Substitutions in a nanobody modelled against a NUDIX hydrolase

The target was a NUDIX hydrolase from Rhodobacterales.

Target sequence: MINQLPLHFGQTVKSAVRTQFAALCYRIKENKVQILMVTTRRSGRWIIPKGWPVNGMEPQNSAAREAWEEAGVIGRPEMRPLGLFSYSKFLSKKKSLSCVAVVYAVKVNSLAETFPEQGQRERKWVSSKKAASMVVEPDLAQILLDYNPLLVD

Starting nanobody, numbered sequentially along the chain: QVQLQESGGGLVQPGGSLRLSCAASGFSVRYAIVGWFRQAPGKEREFVAASNAARGITNYADSVKGRFTISTDNAKNTVYLQMNSLNSGDTAVYYCAAFIQVPRGGGSFRLEIYWGQGTQVTVSS

Here is the predicted structure of the unmutated complex.
Amino acid sequence: MINQLPLHFGQTVKSAVRTQFAALCYRIKENKVQILMVTTRRSGRWIIPKGWPVNGMEPQNSAAREAWEEAGVIGRPEMRPLGLFSYSKFLSKKKSLSCVAVVYAVKVNSLAETFPEQGQRERKWVSSKKAASMVVEPDLAQILLDYNPLLVD
Amino acid sequence: QVQLQESGGGLVQPGGSLRLSCAASGFSVRYAIVGWFRQAPGKEREFVAASNAARGITNYADSVKGRFTISTDNAKNTVYLQMNSLNSGDTAVYYCAAFIQVPRGGGSFRLEIYWGQGTQVTVSS
């Protein structure tokens, strides 16, 4: 876990917000985009895999590593990020952190049956529209709706 | 040599509007995620809006959605935040931020966040 300094009012800090990397894991099945959703361990809320940066690891590979650890994803991350979303990470009943997650697309080749957090979370393939309806973060929902790997650009 | 310069802050009445500008140098705003954050006294800096112009993706914090619009002028290398229907909860220092992948050496790269100096927005009741 990477510890970040708290924000100071009136001071300039190189990394003034706590930043995680998240994986938008997708597959193309019958010409349709499907998104892999996972539950959080504590509250069971639906979201996408995410975690703290791994020192010395490229950002997209850090996102792909979280997808592997949390959901057994074996896939290819894109180098450029899609966007970012905000959320609160609860440390206790009385304390939370304001966090930002930078989202990388991961094209899924396969899902493993044995992986580090197997049995600790649910995982589910859904449409992009369904994925957006399942998350509580409106900014994440918009990223899920807007990303379309079938578009040629 | 990456630099971000915010402008357009000021004092405004409730219900009013402001447009913030973030002039960027040292990188192309088209190929970065550029966004706006804000920080009120005694509070953590919070996300407001972000744009990925190359992918046509924009997103907003729930508290500003429908009232604020982020946009990009690639020719001027500038990102804007149009803020409408302002209320006292919008009072804060607004910061532009760019999320840029930079080389770390040895052929890999890291993600860096570059911040502007901030511009004060005050909504007086």

Every structure and binding outcome here came from computation, and none was measured.

Y31E and A32Y, in the binder's CDR1, rendered it more potent in the prediction. Y31 had only grazed the target's R80, whereas E31 formed a salt bridge and a backbone hydrogen bond with it, and Y32 added a light touch. Pairing a carboxylate with this arginine plausibly helped, although the substitutions were not tested separately. The variant became the reference, the running best on which further changes were made.

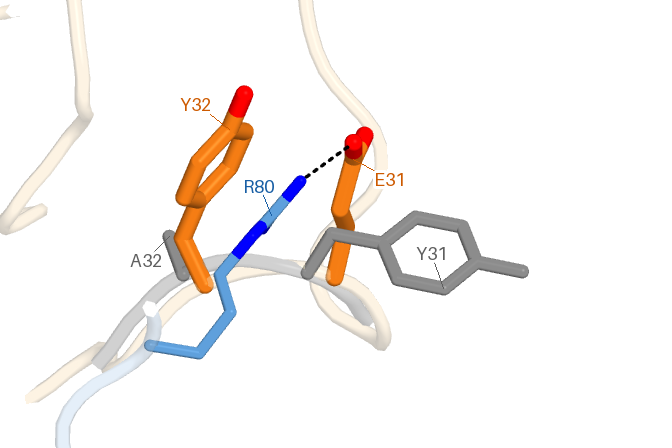
Y31E and A32Y beside target R80, with old side chains in gray, new ones in orange and target residues in blue. Throughout, dashed lines are the polar contacts of just the one model drawn; a bond that most other predictions lack is treated as absent in the text.

Following Q101M, R104L, S108R and R110E in CDR3, the binder was predicted to bind much more weakly. Q101 had hydrogen-bonded to the target's R80 and M79 backbone, but methionine, lacking an amide, merely rested against M79. L104 lost contact with target G56, although R108 bonded to that residue's backbone. E110, like R110, only skimmed target P59. The reference was retained.

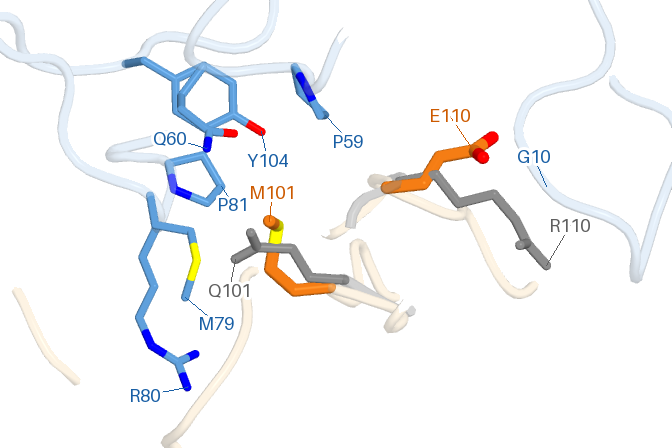
Q101M and R110E near target P59, M79 and R80.

Introducing N59M in CDR2 and L111F in CDR3 greatly lowered the predicted affinity. The binder's residue 59 left the target's D139 and I143 for L84, while F111 kept leucine's contacts with F21, P59 and V102 but lost F9. The binder also shifted, giving up its E31 salt bridge and its R104 contact with target G56. Either new side chain may have fitted poorly, and neither was kept.

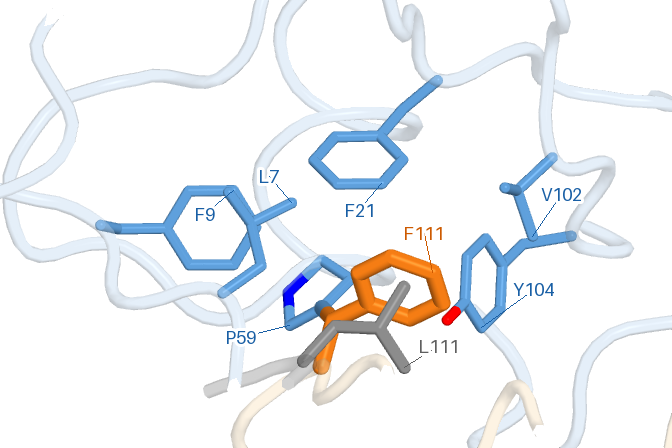
L111F among target F9, F21, P59 and V102.

When N59Y and L111D were applied, predicted binding went down sharply. The complex could not be modelled reliably, so the new contacts were unknown. Aspartate would have put a charge against the target's nonpolar F9, F21, P59 and V102, and tyrosine would have added bulk beside its D139 and I143. The reference stood.

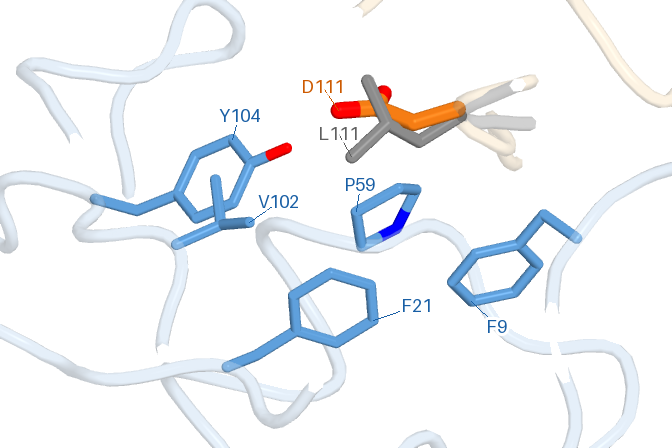
L111D, laid onto the reference pose, near target F21, P59 and V102.

L111V and E112D rendered the binder far less potent in the model. Both shortened a CDR3 side chain that had touched the target's F9, and no dependable binding arrangement emerged. Valine preserved the hydrophobic character of position 111, suggesting that shape or reach also mattered, though E112D could have contributed. The variant was discarded.

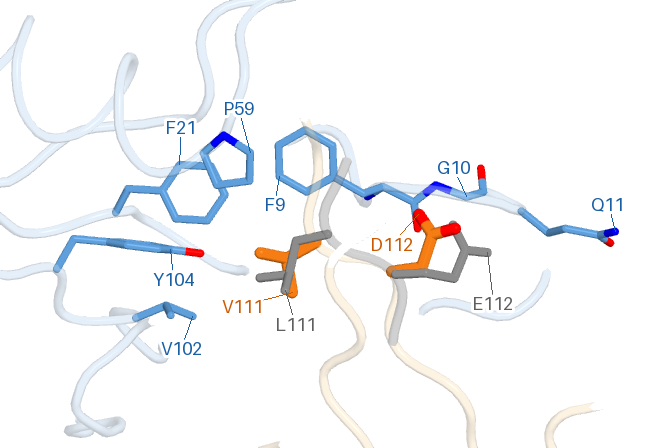
L111V and E112D, laid onto the reference pose, near target F9, F21 and V102.

Following G56R in CDR2 and S108K in CDR3, the binder was predicted to bind more strongly. R56 brushed the target's D153, where glycine had made no lasting contact, and K108 lay against target E58 as serine had. Both placed positive charge near acidic residues, which may have helped even without salt bridges. Elsewhere, binder E44, N52 and N59 gained contacts with target S98, L82 and the D139 backbone, respectively. This variant became the reference.

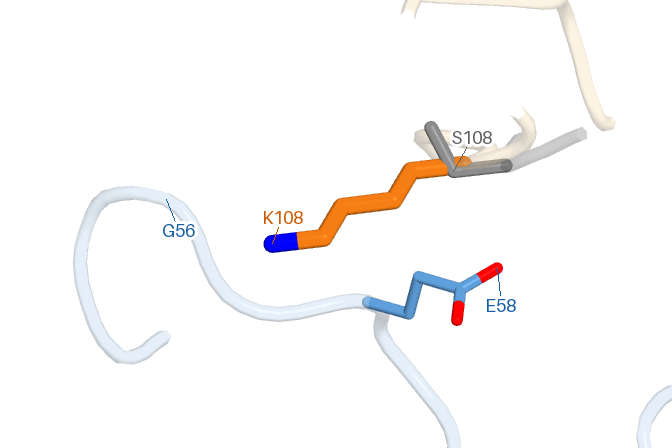
S108K beside target G56 and E58.

Introducing R110K and Y114V into CDR3 left the predicted affinity about the same. Lysine preserved the charge and the marginal contact with the target's P59. V114 met target F9, whereas tyrosine had had no consistent partner, but the pair brought no evident benefit and was not carried forward.

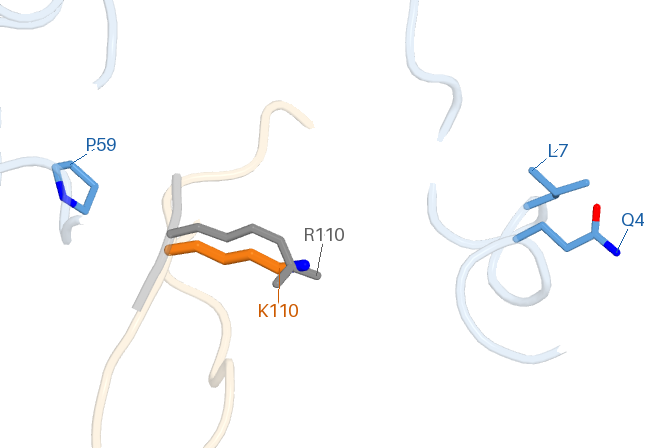
R110K near target Q4, L7 and P59.

With Q101E and L111F applied to CDR3, computed binding fell steeply. E101 hydrogen-bonded to the target's Y104 but lost the bond to its M79 backbone, consistent with a carboxylate being unable to donate as an amide does. F111 touched target F21 as well as P59 and V102, so a loss of nonpolar contact there was not the explanation. Binder I57 gained target D146, while binder N59 lost Q142. The reference was unchanged.

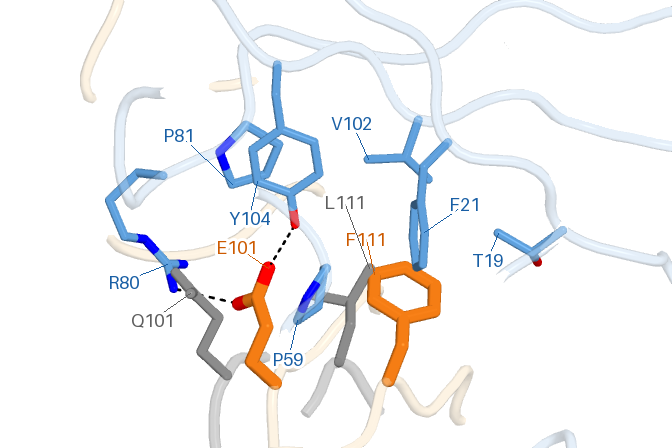
Q101E and L111F near target F21, P59, V102 and Y104.

I33V in CDR1, A54R in CDR2, and F109S and E112K in CDR3 together rendered the binder more potent in the prediction. S109 gave up phenylalanine's contact with the target's M79 but added a hydrogen bond to E58, keeping the existing backbone bond. Binder Q101 additionally engaged target P59, Q60 and Y104, perhaps because the smaller serine left room. V33 retained target P81 and L84 but lost G83, position 112 remained unengaged, and R54 sat near the like-charged target R80, a possible cost. No single substitution could be credited, and all were adopted into the reference.

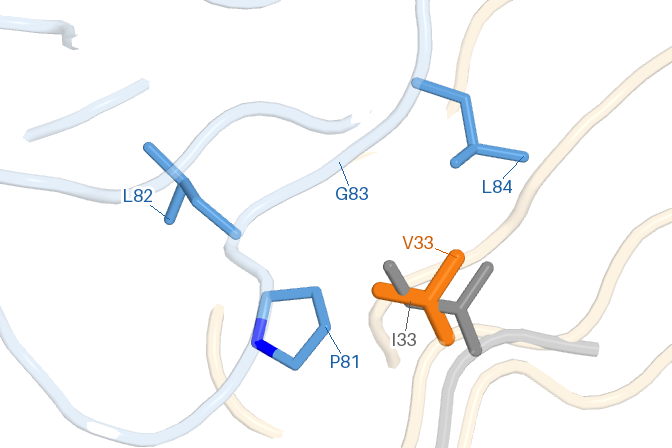
I33V beside target P81, G83 and L84.

Following E31W in CDR1 and L111W in CDR3, the binder was expected to bind far more weakly. Its placement on the target was too uncertain to assign contacts. Tryptophan could not reproduce E31's salt bridge with target R80, and was possibly too large for leucine's place against target F21, P59 and V102. Neither substitution was kept.

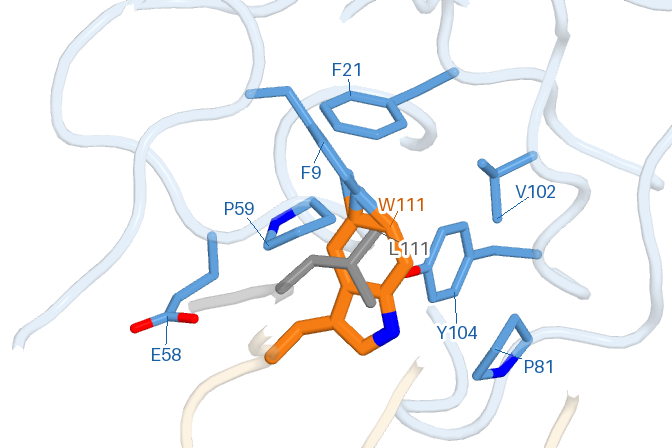
L111W near target F21, P59 and V102.

Introducing Y32D in CDR1 with Q101L, R104H and I113H in CDR3 markedly lowered the modelled affinity. D32 formed a salt bridge with the target's R80, but binder E31 lost its own, so the interaction merely moved. L101 lay against target M79 and R80 without glutamine's hydrogen bonds. H104 lost target G56, and binder S109 lost its added bond to E58. These losses apparently outweighed H113's firmer contact with target T19, and the reference stood.

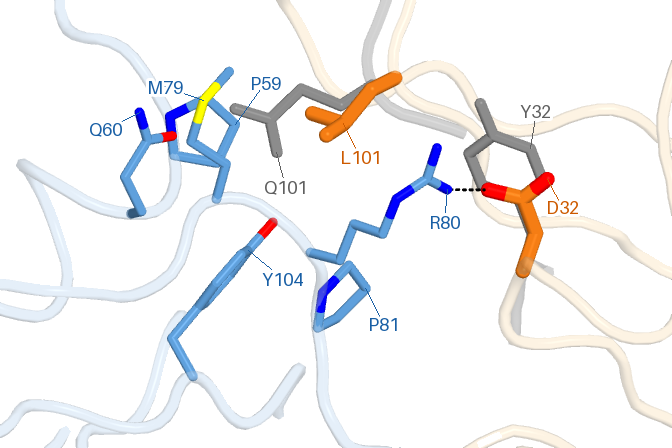
Q101L and Y32D near target Q60, M79, R80 and Y104.

When Y32N, R56D, T58G and R104K were applied across the three CDRs, predicted binding dropped substantially. None of the new residues held a contact, whereas Y32 had rested on the target's R80, R104 on its G56, and R56 and T58 lightly on its D146. The binder moved, and its N52 lost the bond to the target's L82 backbone. Reversing a charge near an acidic patch may have contributed. The variant was dropped.

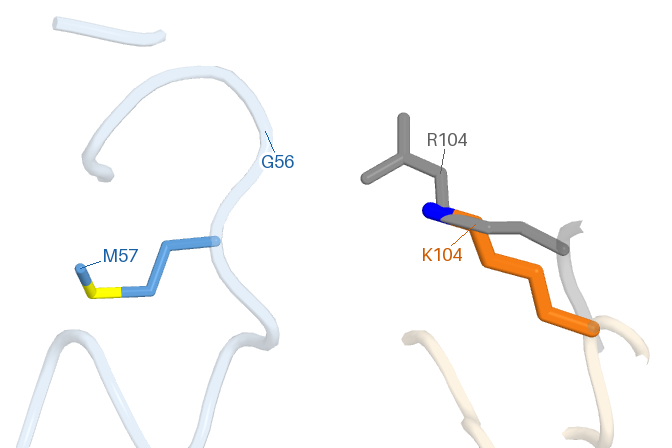
R104K near target G56 and M57.

E31M and Y32H in CDR1, A50T in CDR2 and F99W in CDR3 rendered the binder much less potent by prediction. No trustworthy complex was obtained. The first two altered the binder's contacts with target R80, removing the acidic partner. The others enlarged side chains already touching target L84 and may have crowded it. The reference was retained.

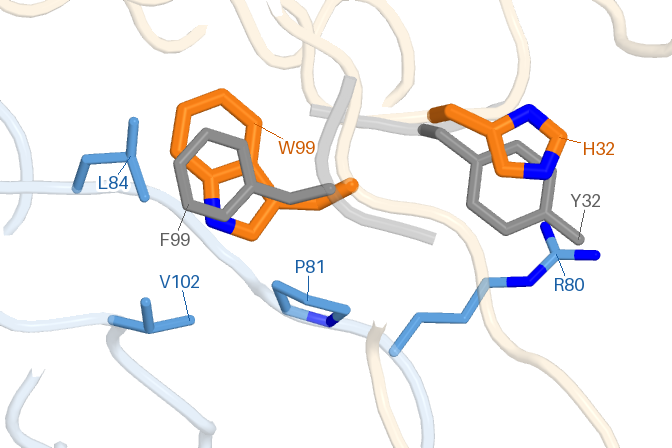
F99W and Y32H, laid onto the reference pose, near target R80, L84 and V102.

Following R30K and E31D in CDR1 and I57M and T58G in CDR2, the binder was predicted to bind far more weakly. Although their charges were conserved, K30 lost the salt bridge to the target's D153, and D31 touched its R80 without forming one, suggesting that geometry mattered. M57 traded target L82, I143 and Y147 for D146, while G58 only grazed Q142. Binder N59 and Q101 also lost bonds to the target backbone. These changes were not kept.

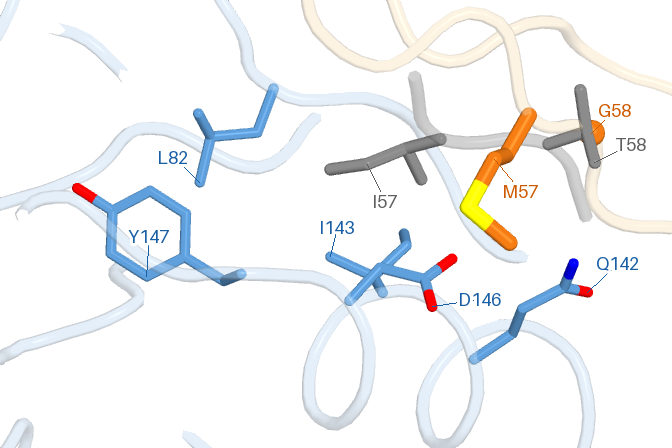
I57M and T58G near target L82, I143, D146 and Y147.

Introducing N52M and R55K in CDR2 with Q101L and S109W in CDR3 strongly lowered the expected affinity. The model gave no reliable arrangement. Three substitutions removed polar groups from residues that had hydrogen-bonded to the target's L82, M79, Q60, Y104 and E58, and the fourth altered the salt-bridge partner of its E78. The reference again stood.

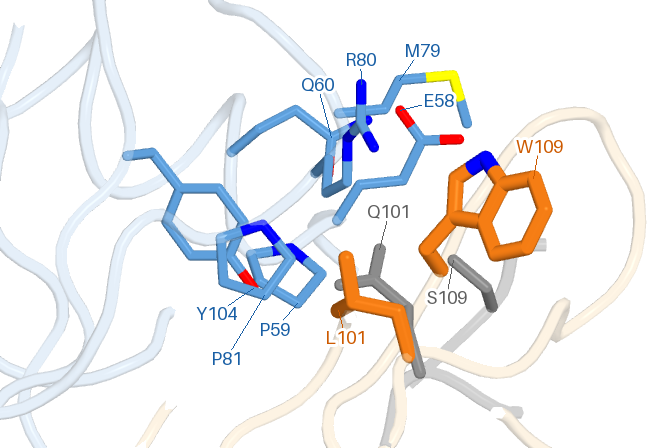
Q101L and S109W near target E58, Q60, M79 and Y104.

The best design carried Y31E, A32Y, I33V, A54R, G56R, S108K, F109S and E112K. It was predicted to bind far better than the starting nanobody, with a confidently modelled interface.

Final sequence: QVQLQESGGGLVQPGGSLRLSCAASGFSVREYVVGWFRQAPGKEREFVAASNARRRITNYADSVKGRFTISTDNAKNTVYLQMNSLNSGDTAVYYCAAFIQVPRGGGKSRLKIYWGQGTQVTVSS

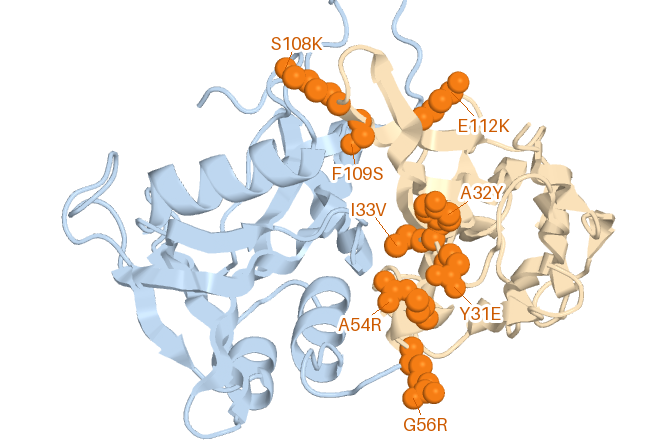
The final complex, with the target in pale blue, the binder in pale orange and side chains differing from the start as orange spheres.

Overall, the predictions favored a hydrophobic centre on the target's strands. Binder V33, F37, F47, A50 and F99 surrounded target L84, binder I57 met L82, I143 and Y147, and binder L111 fitted against F21, P59 and V102. Framework R45 and W115 covered target A16 and V17. Around this centre, the favored binder had hydrogen-bonding amides at N52, N59 and Q101, and a small polar S109 beside target E58. It also matched charges, pairing its E31, R30, R55 and E44 with target R80, D153, E78 and R18, respectively, and placing its K108 by E58. Binder positions 110 and 114 tolerated the changes tried.

The predictions argued against replacing the binder's L111, Q101, N59, E31 or R104, since every variant that did so fared much worse. Because substitutions always came in groups, these preferences remained inferences. The pattern favored preserving side-chain length and shape as well as charge, and avoiding extra bulk or charge in the hydrophobic centre.